# Varying a nanobody against a cysteine methyltransferase

A tyrosine near the start of the chain was the lone aromatic residue in this site on a cysteine methyltransferase from Actinomycetes. Around it lay a mostly helical surface of alanines, leucines and acidic side chains, the target for a series of nanobody variants.

Target sequence: MDEDYVEAVLALVEQVPPGRVTTYGAIARLVGTAGPRQVGQVMALHGDAVPWWRVVHADGRPATCHDGTALKHLRAEGVPLTASGRVDVTPAR

Starting nanobody: QLQLVESGGGLVQAGGSMRLSCAASRNVRYSPVGWHRQAPGKQRELVAKILLTLTSYADSVKGRFTISRDNTKNTVYLQMNSLKVEDTAVYYCAAYVLIEGRTYWGQGTQVTVSS

Here is the predicted structure of the unmutated complex.
């Protein structure tokens, strides 16, 4: 896996502030290469030191890496969740 | 506030070359920076983008345009070679600042390619 690509993905995720989320697709579009699947691989392999729980699927499903602990982190930051545990990925305003 | 200022545009003959500069008022190393262009009567289109060392290009400019950066000057460049009349447009620099969720735009620089 290209180290420059990993650095780019992690640098973007690190910028997502507490209480906000982005999607794998949005990160992929900002990087400009590869797709959301490759972003997911970076997060699974290298995401421990960044706020990986702030990256969700396009349909609002939380990340499943790190033993499925994303929901706990999202709740602690006050991210609104539906009854089914999904995040509304349409940004406020 | 981030300010972006484009320069380097002007008149050039087809087949010629030109380099555009986008000077940022602060460090944009970790923000995706892109060049967009808008020809009269057309939609604005992304031409090239850079984040760190990663670059991407629109198909219409691949092999002819090169985006690059000088982090010591907070400046992003677009080298345009083998220019065509259809490259005539206003070129805009844009930076997406993820922590703010906001895109900043320059005011644009005119590029006119004459046959």
């Amino acid at each position: 896996m290209d180290e420059d690509y990993v650095e780019a993905v992690l640098a973007l995720v690190e910028q997502v502030p507490p209480g906000r989320v982005t999607t794998y697709g949005a990160i992929a579009r900002l990087v400009g290469t590869a797709g959301p699947r490759q972003v997911g691989q970076v997060m699974a392999l290298h995401g421990d030191a960044v706020p990986w729980w702030r990256v969700v699927h396009a349909d609002g499903r939380p990340a499943t890496c790190h033993d499925g602990t994303a929901l706990k982190h999202l709740r602690a930051e006050g991210v609104p969740l539906t009854a089914s545990g999904r995040v509304d990925v349409t940004p406020a305003r | 506030q981030l300010q972006l200022v484009e320069s380097g545009g002007g008149l050039v003959q087809a087949g010629g070359s030109m380099r555009l500069s986008c000077a940022a008022s602060r460090n944009v190393r970790y923000s995706p920076v892109g060049w967009h262009r808008q020809a009269p009567g057309k939609q604005r289109e992304l031409v090239a983008k850079i984040l760190l060392t990663l670059t991407s290009y629109a198909d219409s400019v691949k092999g002819r345009f090169t985006i690059s950066r000088d982090n010591t000057k907070n400046t992003v460049y677009l080298q345009m070679n083998s220019l065509k009349v259809e490259d005539t447009a206003v070129y805009y620099c844009a930076a997406y600042v993820l922590i703010e969720g906001r895109t900043y735009w320059g005011q644009g620089t005119q590029v006119t390619v004459s046959s």

All structures and outcomes here were computed by prediction, and none was measured in an experiment. Each step made one replacement in the best design so far, called the parent, and was judged against it. Residues are numbered sequentially along each chain, not by an antibody scheme, and CDR1 to CDR3 are the nanobody's binding loops.

## Step 1: L98T

Replacing L98 in CDR3 with threonine made predicted affinity fall sharply. The leucine had rested against the target's L12 and Q15, and the variant could not be placed reliably on the target. Threonine is shorter and more polar, so it probably could not cover the same nonpolar surface.

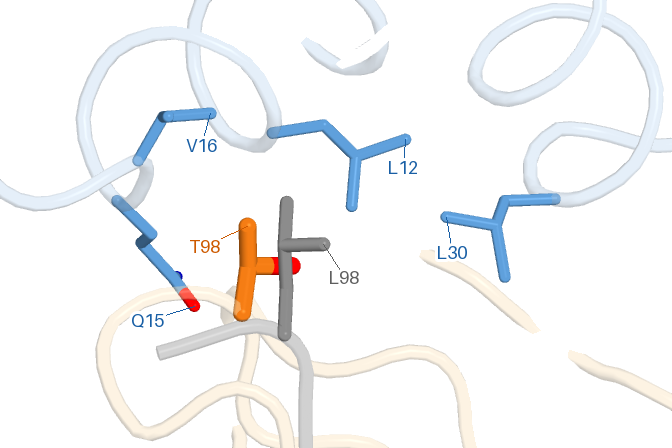
L98T, with the old side chain in gray, the new one in orange, and target residues L12, Q15, V16 and L30 in blue. In every panel, a dashed line is a polar contact in that particular model; the text goes by what most predictions agree on, which may be fewer bonds.

## Step 2: S56D

The CDR2 replacement S56D was expected to hurt. Serine had only grazed the target's G32, yet with aspartate the binding arrangement became uncertain. A negative charge may be unwelcome near this acidic site, although so faint a contact explained little.

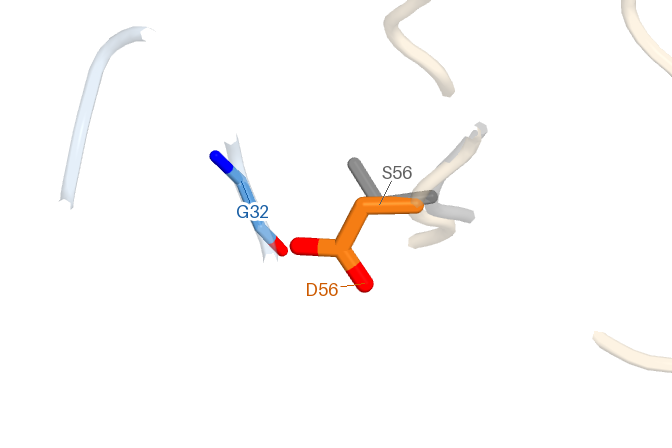
S56D beside the target's G32.

## Step 3: Y96M

With Y96M in CDR3, the nanobody was expected to be a weaker binder. The tyrosine had lain against the target's L30, while methionine yielded no dependable complex. A flexible chain may be a poor substitute for a broad, rigid ring there.

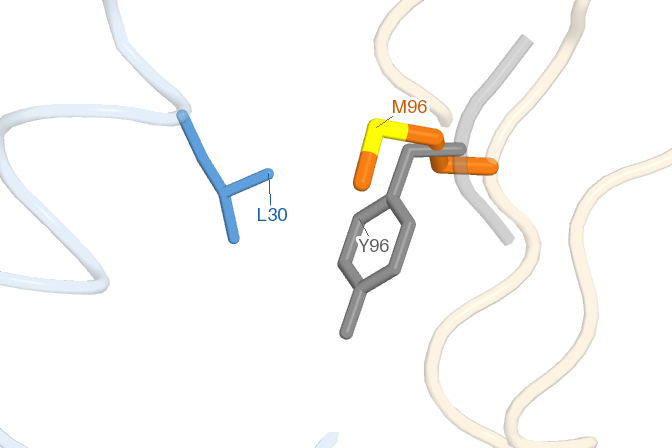
Y96M and the target's L30.

## Step 4: P32F

Predicted affinity fell when P32 in CDR1 became phenylalanine. Proline had nestled against the target's L12 and L30, and the variant's position on the target was unclear. The larger ring may have crowded those leucines, or the loop may have needed proline's stiffness.

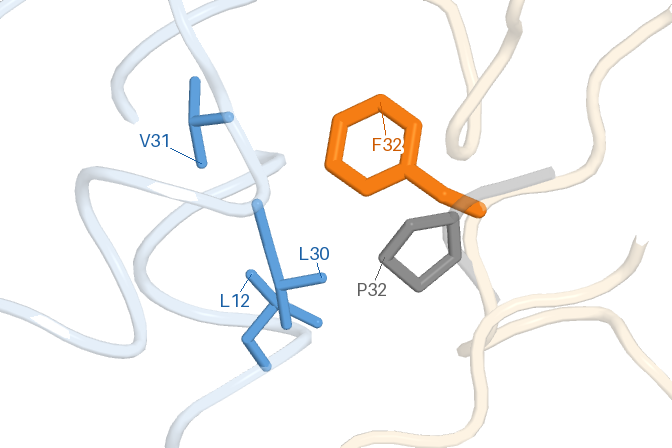
P32F with target residues L12, L30 and V31.

## Step 5: Y30N

Y30N, also in CDR1, was expected to help, and this variant became the parent. Tyrosine had touched the target's A11. Asparagine gave up that contact but preserved a backbone hydrogen bond to the target's Q15. These contacts did not explain the gain, though a smaller residue may have been easier to fit against the helix.

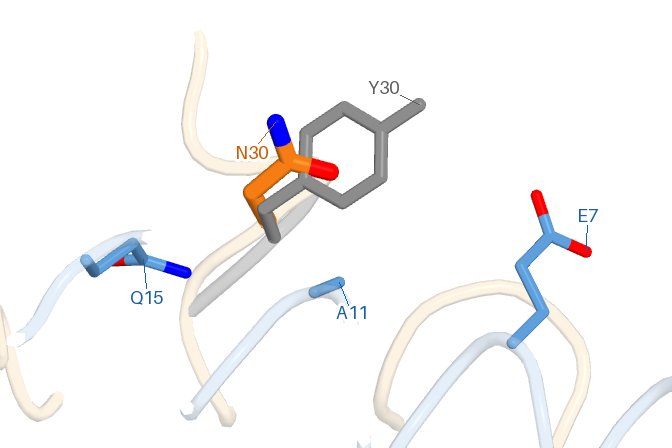
Y30N near target residues E7, A11 and Q15.

## Step 6: L52A

Trimming L52 in CDR2 to alanine raised predicted affinity, and the replacement was carried forward. Leucine had contacted the target's E7 and A8, whereas alanine reached only E7.

The binder's N30 now lay against the target's A11 and formed hydrogen bonds with that residue's backbone and with E14. Meanwhile, the binder's K49 lost its bond to the backbone of target R29, L54 parted from target Y5, and L98 parted from target L12. Less bulk at position 52 may have let the nanobody settle differently along the helix.

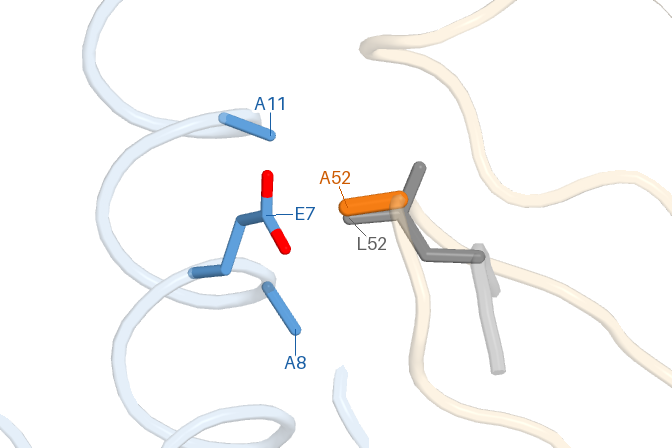
L52A facing target residues E7, A8 and A11.

## Step 7: N30Y

Restoring tyrosine with N30Y was expected to weaken binding, so asparagine stayed. The ring leaned on the target's A11, E14 and Q15, and the binder's L98 gained a backbone hydrogen bond to Q15, but asparagine's bonds to A11 and E14 disappeared. Tyrosine had now trailed asparagine with either leucine or alanine at position 52, suggesting that the ring suited this spot poorly.

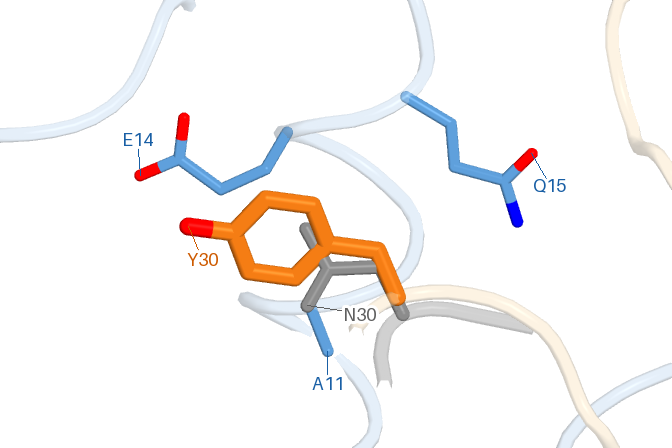
N30Y with target residues A11, E14 and Q15.

## Step 8: L54R

Arginine in place of L54 in CDR2 was expected to make a much weaker binder. Leucine had sat against the target's D4 and A8. Arginine kept those contacts, reached Y5 and V31, and hydrogen-bonded to T33. Elsewhere, the binder's L98 regained target L12, while N30 lost its bond to the backbone of target A11.

The added contacts did not account for the result. One possibility is that partly burying a charge among nonpolar side chains cost more than they returned.

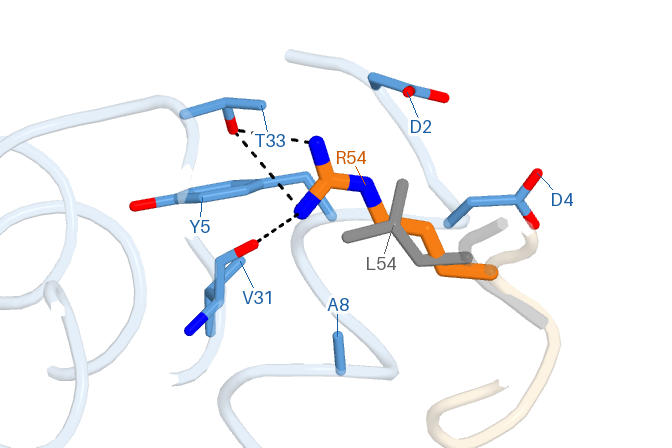
L54R among target residues D2, D4, Y5, A8, V31 and T33.

## Step 9: L51S

Predicted affinity dropped steeply with L51S in CDR2. Leucine had fitted against a hydrophobic patch made by the target's A8, L12 and V31, and serine produced no trustworthy arrangement of the two proteins. A small polar side chain presumably left that patch poorly covered.

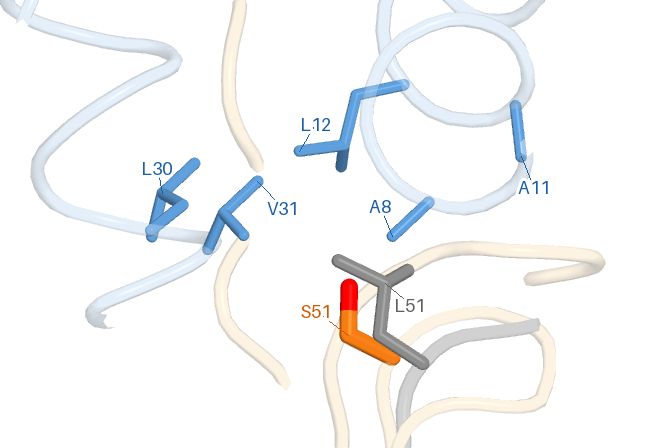
L51S with target residues A8, A11, L12, L30 and V31.

## Step 10: Y96L

Changing Y96 to leucine was expected to hurt. Where the ring had pressed against the target's L30, leucine hardly reached it, and the binder's N30 lost its bond to the backbone of target A11. Together with the methionine variant, this suggested that position 96 needed tyrosine's reach or flat shape, beyond simple hydrophobicity.

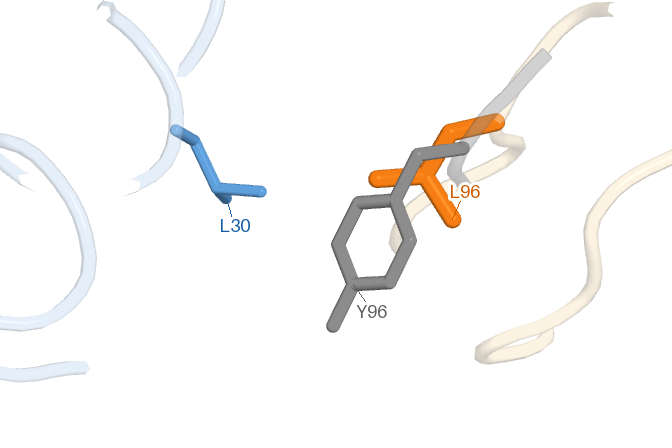
Y96L beside the target's L30.

## Step 11: L51I

L51I left predicted affinity about the same, and the parent was retained. Isoleucine met the target's A8, L12 and V31, just as leucine had. The binder's L54 picked up target Y5, while N30 lost its hydrogen bonds to target A11 and E14. Set beside the serine result, this implied that nonpolar bulk mattered more at position 51 than the exact branching.

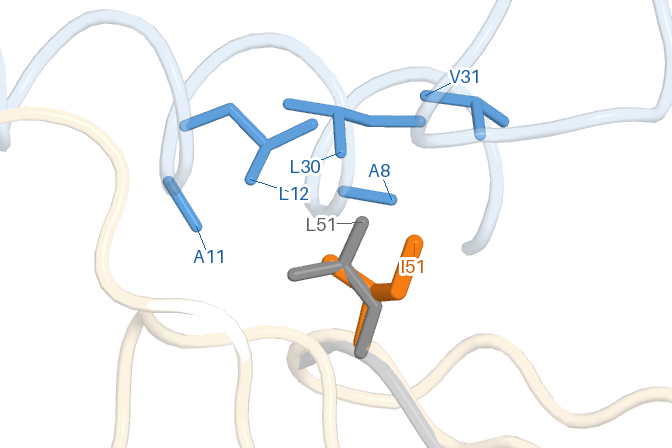
L51I with target residues A8, A11, L12, L30 and V31.

## Step 12: A52V

Valine in place of A52 was expected neither to help nor to hurt, so alanine remained. Both touched the target's E7. The binder's L98 gained contact with target L12 and V16, while N30 lost its bonds to target A11 and E14 and its packing against Q15. Position 52 apparently had room for a modest increase in size.

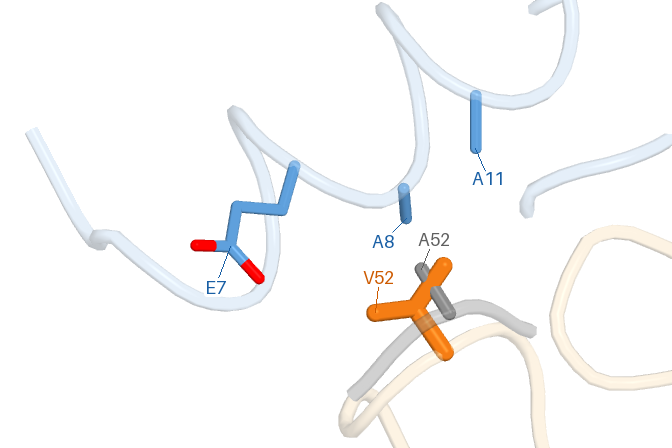
A52V facing target residues E7, A8 and A11.

## Step 13: K49V

The CDR2 replacement K49V brought a large fall in predicted affinity. Lysine had donated a hydrogen bond to the backbone of the target's L30, whereas valine made no lasting contact with the target. The binder's N30 also lost its bond to target A11, although L98 regained target L12.

Backbone carbonyls near the end of a helix make good partners for lysine's amino group. Valine has neither the length nor the donor, which probably explained the loss.

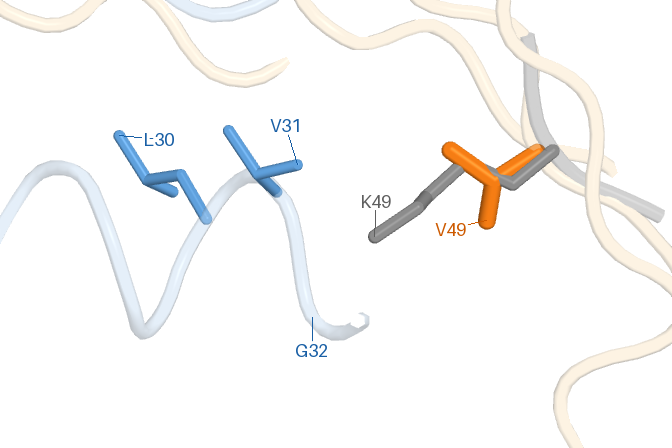
K49V near target residues L30, V31 and G32.

## Step 14: R29Y

With tyrosine replacing R29 in CDR1, the nanobody was expected to be a much stronger binder, and it became the parent. Arginine had formed a salt bridge with the target's E7. Tyrosine both hydrogen-bonded to that glutamate and lay against it. The binder's L54 also gained target Y5, while N30 lost its backbone bond to target Q15.

Exposed salt bridges often contribute little because water competes for both charges. The ring may have done better by combining a polar bond with close packing.

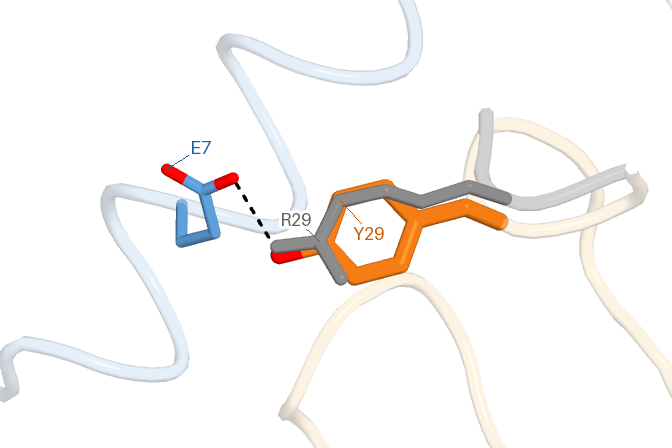
R29Y and the target's E7.

## Step 15: N30S

Predicted affinity hardly moved with N30S, and the parent stood. Serine stayed against the target's A11 and Q15 but lacked asparagine's hydrogen bonds to the A11 backbone and E14. The binder's L98 added a contact with target V16. Either that contact compensated or the bonds had been worth little.

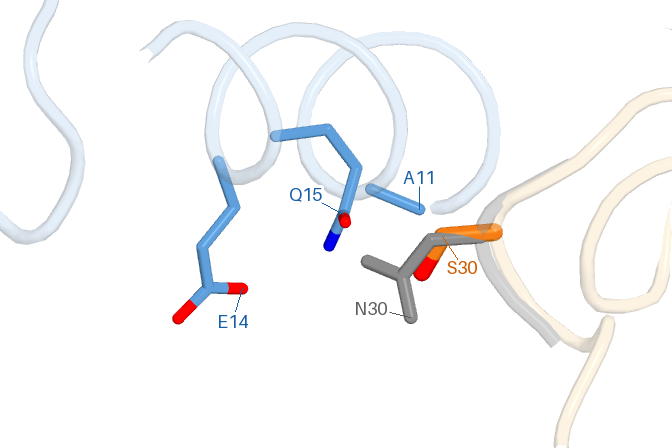
N30S with target residues A11, E14 and Q15.

## Step 16: A52Y

A52Y was expected to hurt badly. Alanine had touched the target's E7, but tyrosine lay on A8 and A11 instead. The binder's Y29 lost its hydrogen bond to target E7, and N30 lost both its bond and its packing with target A11.

Renewed contacts from the binder's N30, K49 and L98 to the target's Q15, R29 and L12, respectively, did not make up the difference. The ring probably crowded CDR1, consistent with alanine and valine suiting this position better than larger residues.

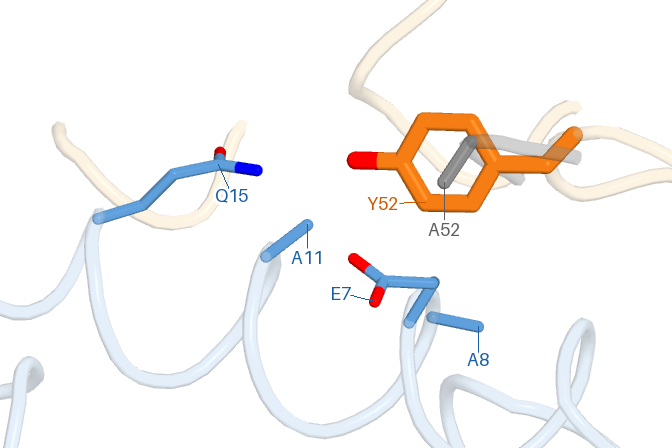
A52Y among target residues E7, A8, A11 and Q15.

## Step 17: L54I

Exchanging L54 for isoleucine lowered predicted affinity greatly. Leucine had contacted the target's D4, Y5 and A8, and isoleucine missed Y5. The binder's K49 also lost a hydrogen bond to the backbone of target V31, while N30 recovered its backbone bond to target Q15.

Isoleucine branches closer to the backbone, so shape was the likely problem. Touching Y5 could not be the whole requirement, since arginine had reached it and also fared poorly.

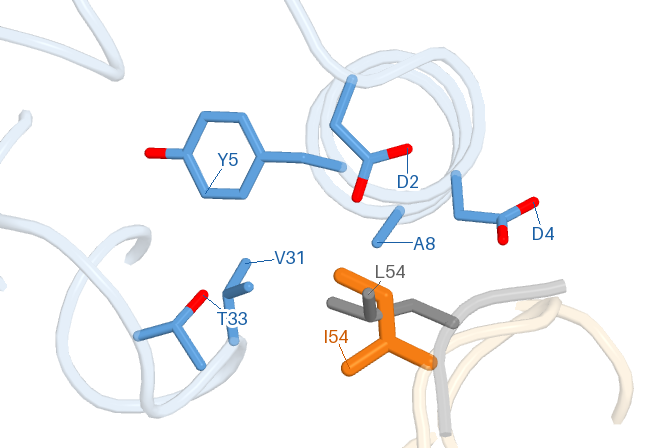
L54I among target residues D2, D4, Y5, A8, V31 and T33.

## Step 18: N30A

The N30A variant was expected to bind about as well as the parent, which was kept. Alanine preserved the packing against the target's A11 and Q15 without the hydrogen bonds to A11 and E14. No compensating contact appeared, suggesting that compact size mattered more at position 30 than those bonds did.

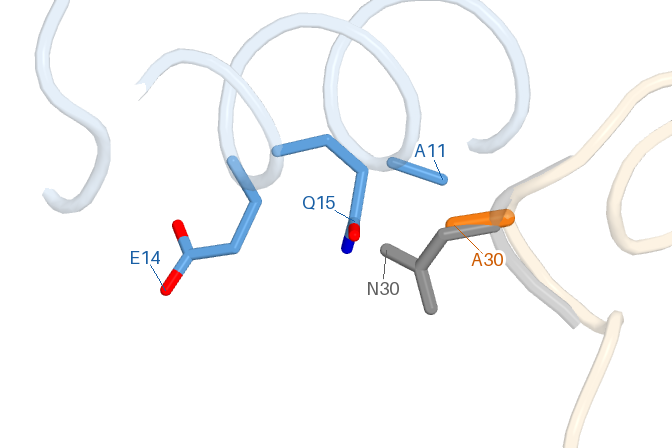
N30A with target residues A11, E14 and Q15.

## The best design and what the target favored

The best design carried R29Y, Y30N and L52A, and its predicted affinity was far above that of the starting nanobody. Its complex was modelled with confidence.

Final nanobody: QLQLVESGGGLVQAGGSMRLSCAASRNVYNSPVGWHRQAPGKQRELVAKILATLTSYADSVKGRFTISRDNTKNTVYLQMNSLKVEDTAVYYCAAYVLIEGRTYWGQGTQVTVSS

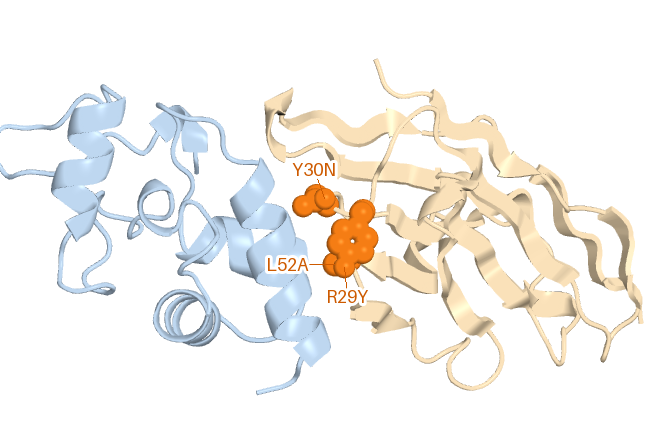
The whole final complex, with the target in pale blue, the binder in pale orange, and side chains that differ from the start as orange spheres.

The predictions favored a well-fitted nonpolar core. That meant leucine or isoleucine at binder position 51 against the target's A8, L12 and V31, and leucine at 54 against its D4, Y5 and A8. The binder's P32 and Y96, both against target L30, outperformed their replacements. So did L98, although its contacts varied and it was the neighboring I99 that met target P17 in the final complex.

Around that core, the predictions preferred tyrosine at binder position 29 for the target's E7, and lysine at 49 to reach the backbone of target L30 and V31. The binder's T53 hydrogen-bonded to target D4 but was never varied. Close to the target's first helix, compact side chains did best: asparagine, serine or alanine at binder position 30, and alanine or valine at 52.

The predictions argued against bulky residues at binder positions 30, 32 and 52, small polar ones at 51 and 98, and aspartate at 56. They also disfavored valine at 49, losing the ring at 96, and either arginine or isoleucine at 54.